# Side-chain recognition between a minibinder and a phytoplasma exonuclease-family protein

The target is a lambda-exonuclease family protein, or possibly one domain of it, from 'Fragaria x ananassa' phyllody phytoplasma.

Target sequence: HDKIFGTTFTSNKYTEHGNKMEPIARSFFEKTTQLNYPDTIFTDDKVQMFSASLDGYNAKTNTLLEIKCPYVDKNNNISPSWNGFLNNQEVPLNYYAQVQCQLYCSQAQFAYFLVYFSDIDYHVVRIYQDNNFINKIIQDSKKYLALLYNAKQELSQTTYLKQLTKFK

Starting design: QEPAPGDIYLEFENSSGRRLEILLRIDLTGMSPADPEGSKITDSVAIRFSDEPEPRVLSDVDEARAYLARAVADFKASS

The starting design is a 79-residue minibinder. Its first strand pairs with the target's C-terminal strand through backbone hydrogen bonds between Y160 and K168. Its sheet and helix lie against the helical stretch from target K136 to L155, a long loop reaches target L93, Y96 and F133, and several sheet residues gather around target F5.

All structures and changes in binding described here come from computation, not experiment. Each mutant is compared with the parent, the best design up to that point.

1. The mutant is D7->G/R65->L. Binder D7 makes a backbone hydrogen bond with target K166, and binder R65 rests against target L147. With both mutations applied, predicted binding stays about level, and the parent is kept. Both contacts survive, while some binder sheet contacts move from target F5 to I4. Glycine can supply the same backbone bond, and leucine plausibly replaces the nonpolar stem of arginine.

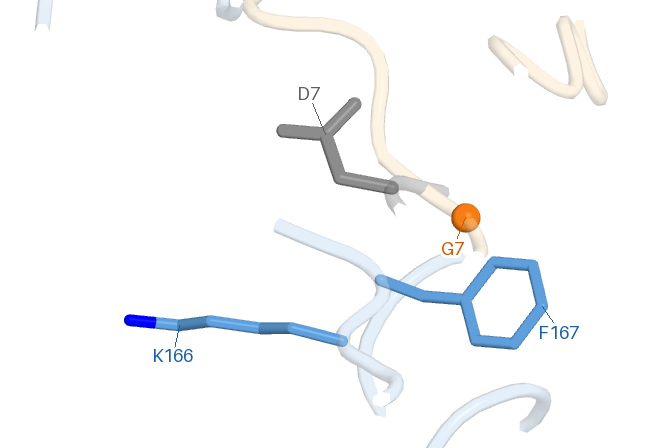
D7->G is shown with target K166 and F167; in the close-ups, the old side chain is gray, the new one orange and the target's residues blue. Each close-up shows one of several predicted models, with close polar atoms joined by dashes; some don't hold up in repeat predictions, and the text doesn't count them.

2. D7->E lengthens the acidic binder residue whose backbone pairs with target K166. The predicted change in binding is essentially nil, so the parent stands. E7 keeps the bond and adds no contact. Together with the glycine mutant, this suggests that the position works through its main chain.

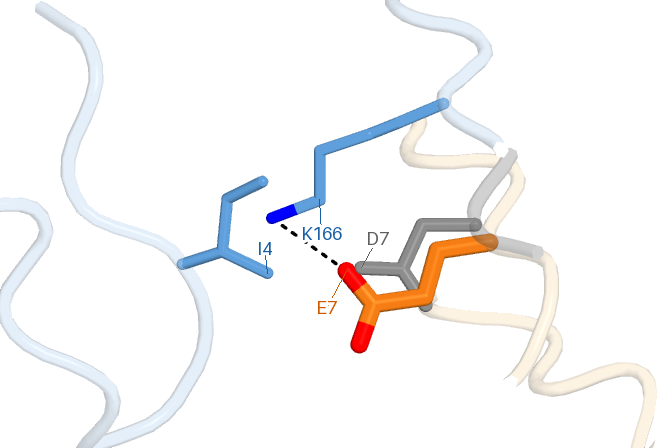
D7->E is shown with target I4 and K166.

3. S39->T alters a binder loop residue joined to target K136 by a hydrogen bond involving the backbone. Modelled binding is about equal to that of the parent, which is retained. T39 preserves the bond, and binder M31 gains a contact with target I137. The added methyl group appears to fit without contributing much.

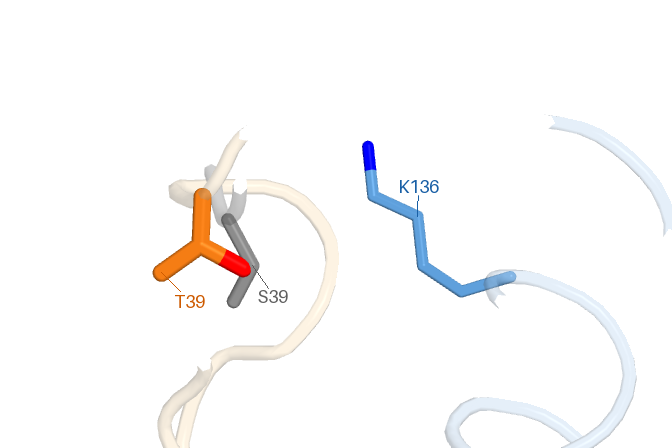
S39->T is shown with target K136.

4. L20->Y/F75->Y places tyrosine at two binder positions. L20 only grazes target L155, whereas F75 lies against L155 and T159. All told, this mutant is predicted to bind far more weakly, and it is discarded. No reliable bound arrangement emerges, so new contacts cannot be read. Extra bulk and hydroxyl groups may suit this leucine surface poorly, but neither mutation can be singled out.

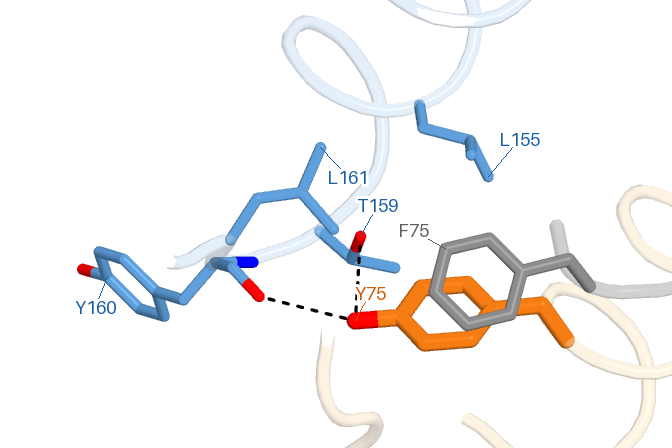
F75->Y is shown with target L155, T159, Y160 and L161.

5. D43->N removes the charge from a binder residue that hydrogen-bonds to target S141 and touches Y144. The interaction keeps roughly its predicted strength, and the parent is unchanged. N43 makes the same contacts, although binder V61 loses its hydrogen bond to target Y144 and gains contact with L147. An amide can also bond to a serine hydroxyl, so the charge seems dispensable.

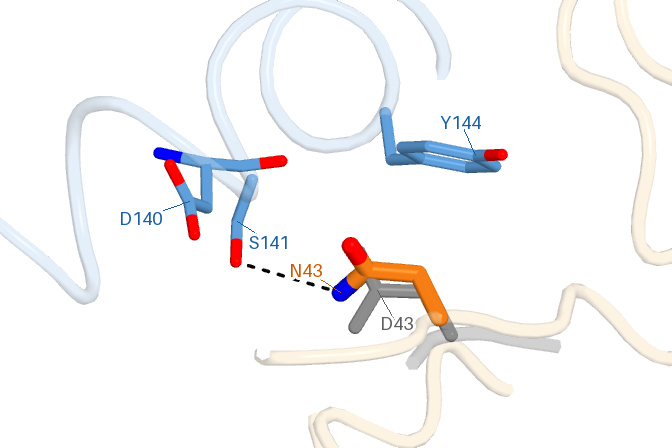
D43->N is shown with target D140, S141 and Y144.

6. I8->K/N14->T changes the binder's first strand and its end. I8 nestles among target M49, F50 and L148, while N14 brushes T159. Carrying these mutations, the binder is expected to bind less readily, and they are dropped. K8 hydrogen-bonds to the backbone of target M49 and touches F50, L145 and L148, but T14 finds no lasting partner. The binder shifts, losing contacts made by its L10, I26 and L28. A charge in a hydrophobic patch is the likelier cause, though it is not tested alone.

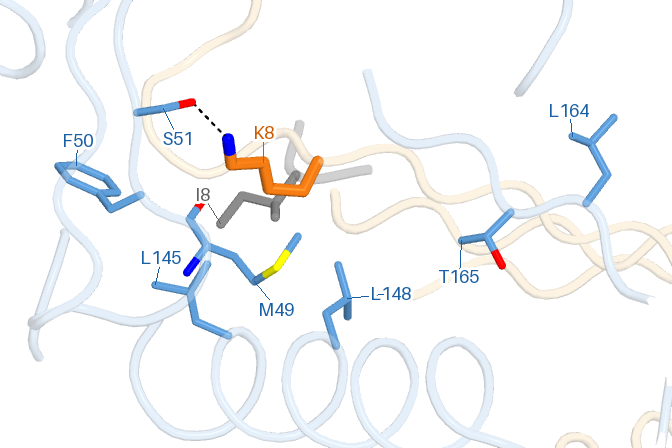
I8->K is shown with target M49, F50, L145 and L148.

7. R48->L/R65->A replaces two binder arginines, which lean on target F5 and L147 respectively. If both are substituted, predicted binding hardly moves, and the parent remains. L48 now meets target I4, as do binder A46 and P55, at the expense of contacts with F5. A65 still reaches target L147. Exchanging one hydrophobic partner for its neighbor may be an even trade.

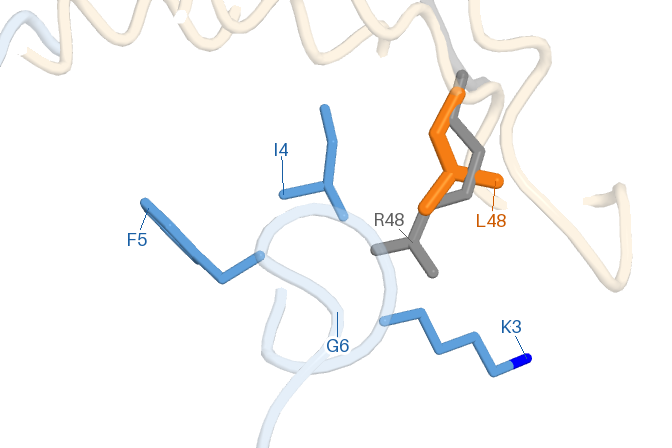
R48->L is shown with target K3, I4, F5 and G6.

8. P33->R/P36->L replaces two prolines in the binder's long loop. P33 touches target L93, Y96 and F133, and P36 touches N132, F133 and K136. The predicted change in binding is an increase, and this mutant becomes the parent. R33 keeps the proline's partners and adds a hydrogen bond to the backbone of target V91, while L36 retains N132 and F133. Elsewhere, binder M31 gains target I137, binder Y9 loses target I4, and binder R25 approaches the like charge of target K168. Longer side chains on a freer loop may fit this surface better, although the credit belongs to the pair.

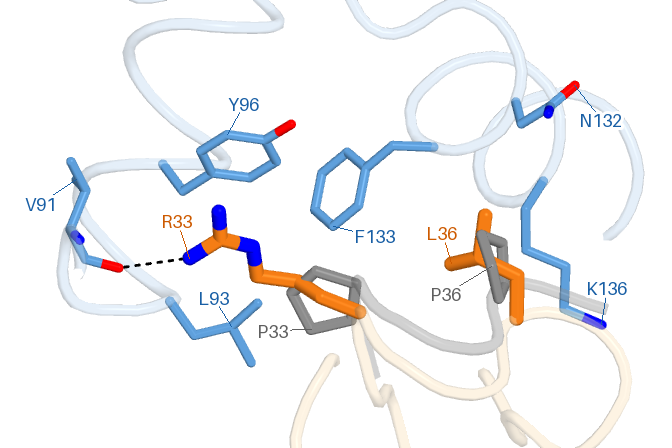
P33->R/P36->L is shown with target V91, L93, Y96, N132, F133 and K136.

9. The mutant is E11->W/I41->L. Binder E11 pairs through its backbone with target K162, and binder I41 sits against target K136, I137 and D140. Modelled binding falls below that of the parent, which is kept. W11 holds the backbone bond and lies against target Y160 and K162, but L41 no longer reaches K136. Binder L28 and D43 also lose packing with target F167 and S141, respectively. Either the loss of an acid beside a lysine or the altered branching at position 41 could be responsible.

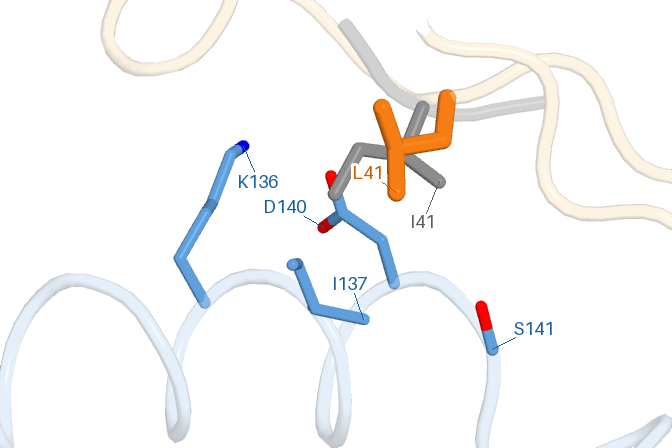
I41->L is shown with target K136, I137, D140 and S141.

10. I41->V/D43->N shortens the binder side chain facing target K136, I137 and D140, and neutralizes the one contacting S141 and Y144. Overall, the mutant is predicted to bind much as the parent does, and it is not adopted. V41 gives up target K136 but gains a backbone-mediated hydrogen bond with D140, while N43 keeps its partners. Since valine and leucine both lose K136, that loss alone is unlikely to explain the previous result. Valine's isoleucine-like branching may help it fit.

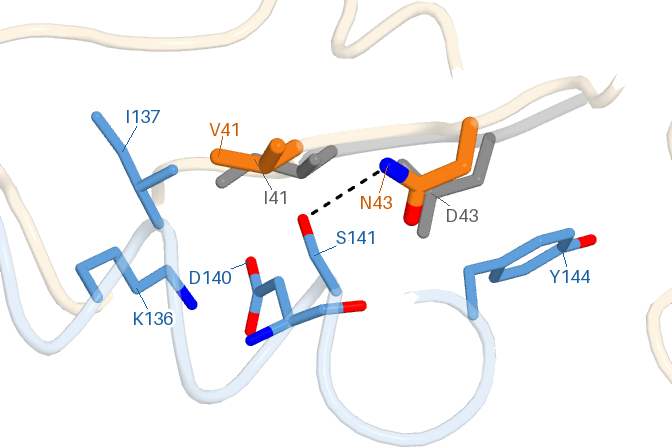
I41->V/D43->N is shown with target K136, I137, D140, S141 and Y144.

11. L24->N substitutes an amide for the binder leucine set against target Y144, L145 and L148. The interaction loses a great deal of predicted strength, and the mutation is rejected. N24 touches only Y144. The binder slips, breaking the backbone bond between its D7 and target K166, and a few new contacts elsewhere do not compensate. A polar group probably cannot replace leucine in this hydrophobic center.

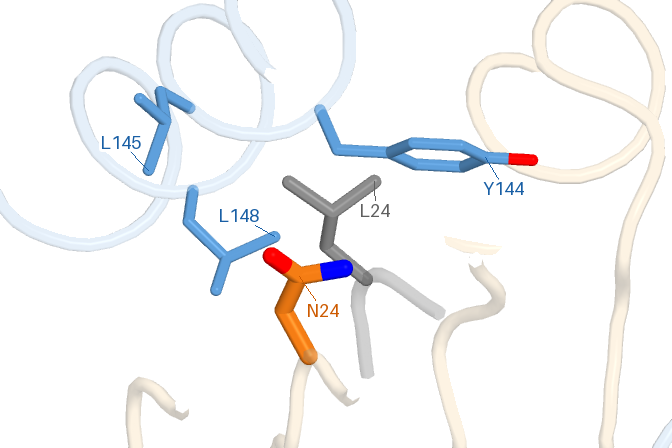
L24->N is shown with target Y144, L145 and L148.

12. Y9->R/E21->D changes two binder residues that touch target F5. Y9 also lies against target L164 and pairs with its backbone. With these mutations, the binder is expected to bind less well, so the parent stands. R9 keeps only the backbone bond, and D21 has no consistent contact. Binder A46, R48 and P55 lose target F5 as well. The cluster around that ring seems to come apart, and either mutation could contribute.

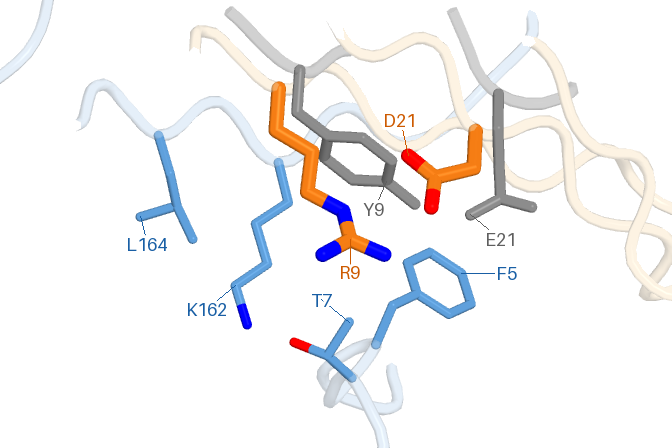
Y9->R/E21->D is shown with target F5, T7, K162 and L164.

13. A64->V enlarges a binder helix residue that lightly touches target Y144 and L147. If it is applied, predicted binding drops sharply, and the parent is retained. V64 presses against both residues, and new contacts appear elsewhere. However, binder L24 loses target L145 and L148, and the bond between binder D7 and target K166 breaks. Valine may act as a wedge that lifts the core off the target. Its branching is also less favorable in a helix.

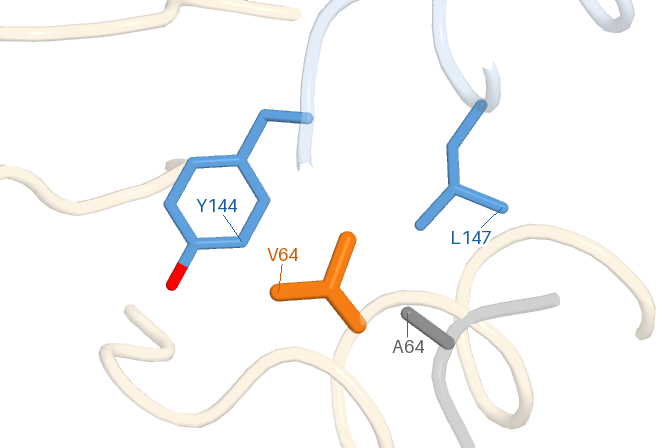
A64->V is shown with target Y144 and L147.

14. Y9->I exchanges the binder ring that contacts target F5 and L164 for a branched aliphatic group. The predicted change in binding is a large decrease, and the mutant is set aside. I9 merely skims target L164, T165 and K166, and the backbone bonds at binder positions 7 and 9 both disappear. As arginine also loses the packing here, tyrosine's broad ring probably offers a fit that neither length nor hydrophobicity alone supplies.

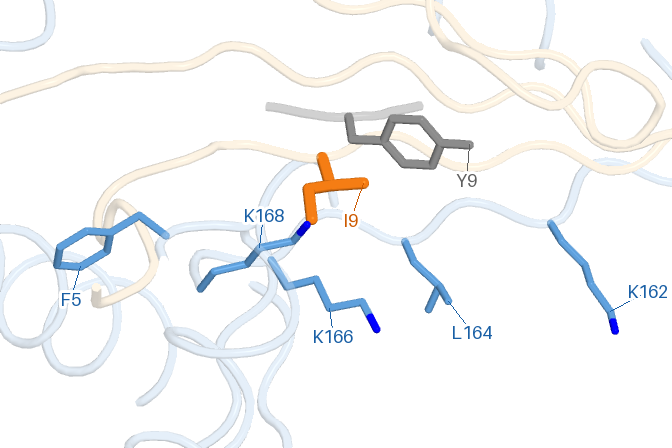
Y9->I is shown with target F5, K162, L164, K166 and K168.

15. R65->E reverses the charge of the binder helix residue beside target L147. Modelled binding is lower than the parent's, and the mutation is not kept. E65 still touches L147, and binder R25 moves away from target K168, so the contacts do not explain the decline. Leucine and alanine are tolerated here in the earlier double mutants, which suggests that gaining a negative charge matters more than losing arginine.

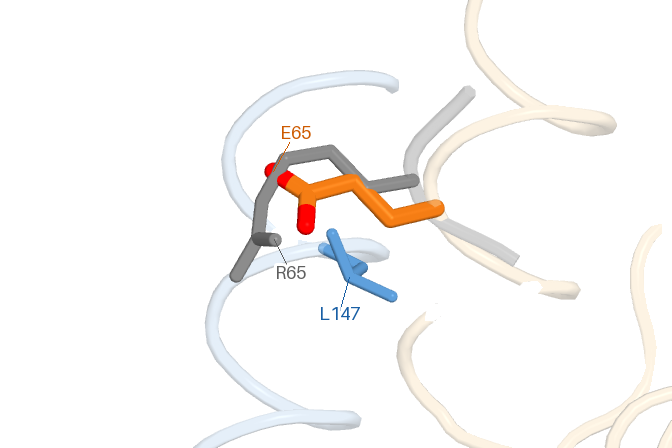
R65->E is shown with target L147.

16. P5->Y replaces the proline at the start of the binder's first strand, whose backbone bonds with target K168. All told, the mutant is predicted to bind more strongly, and it becomes the parent. Y5 keeps the bond without adding side-chain contacts. Binder E2 now reaches target S81, and binder A4 and M31 meet target L93, which binder R33 releases. The benefit may be indirect, with removal of proline letting the N-terminus settle against the target.

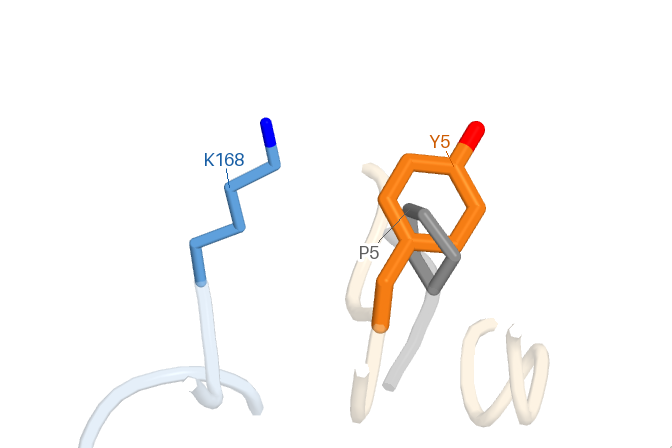
P5->Y is shown with target K168.

The best design overall is P5->Y/P33->R/P36->L. It is predicted to bind far better than the starting design, with a confidently modelled interface in which binder R33 also forms a salt bridge with target E90.

Final design: QEPAYGDIYLEFENSSGRRLEILLRIDLTGMSRADLEGSKITDSVAIRFSDEPEPRVLSDVDEARAYLARAVADFKASS

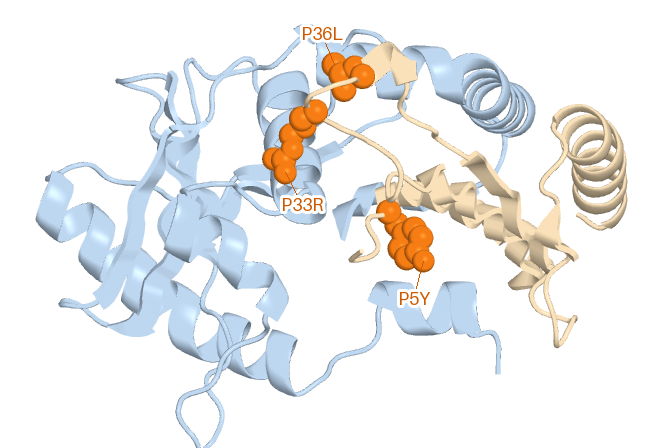
The whole final complex is shown with the target in pale blue, the binder in pale orange and the side chains that differ from the start as orange spheres.

## What the target asks of a binder

The predictions favor a binder that pairs along the target's C-terminal strand, through binder positions 5, 7, 9, 11 and 13, and covers the adjoining hydrophobic surface. Binder position 24 calls for a nonpolar side chain such as leucine against target Y144, L145 and L148, and position 8 probably needs one against M49 and F50. Binder position 9 does best with tyrosine beside target F5 and L164, while position 64 should stay as small as alanine.

Around target V91, L93 and F133, the models prefer binder R33 and L36, taken together, to two prolines. They also prefer tyrosine to proline at binder position 5. There is latitude at binder positions 7 and 48, and conservative changes are accepted at 39 and 43, as is valine at 41.

The predictions argue against polar groups in the hydrophobic center, extra bulk at binder position 64, loss of the ring at 9 and glutamate at 65. They also disfavor the pairs L20->Y/F75->Y and E11->W/I41->L. A new local contact appears to be worth little if it comes at the cost of strand pairing or core packing.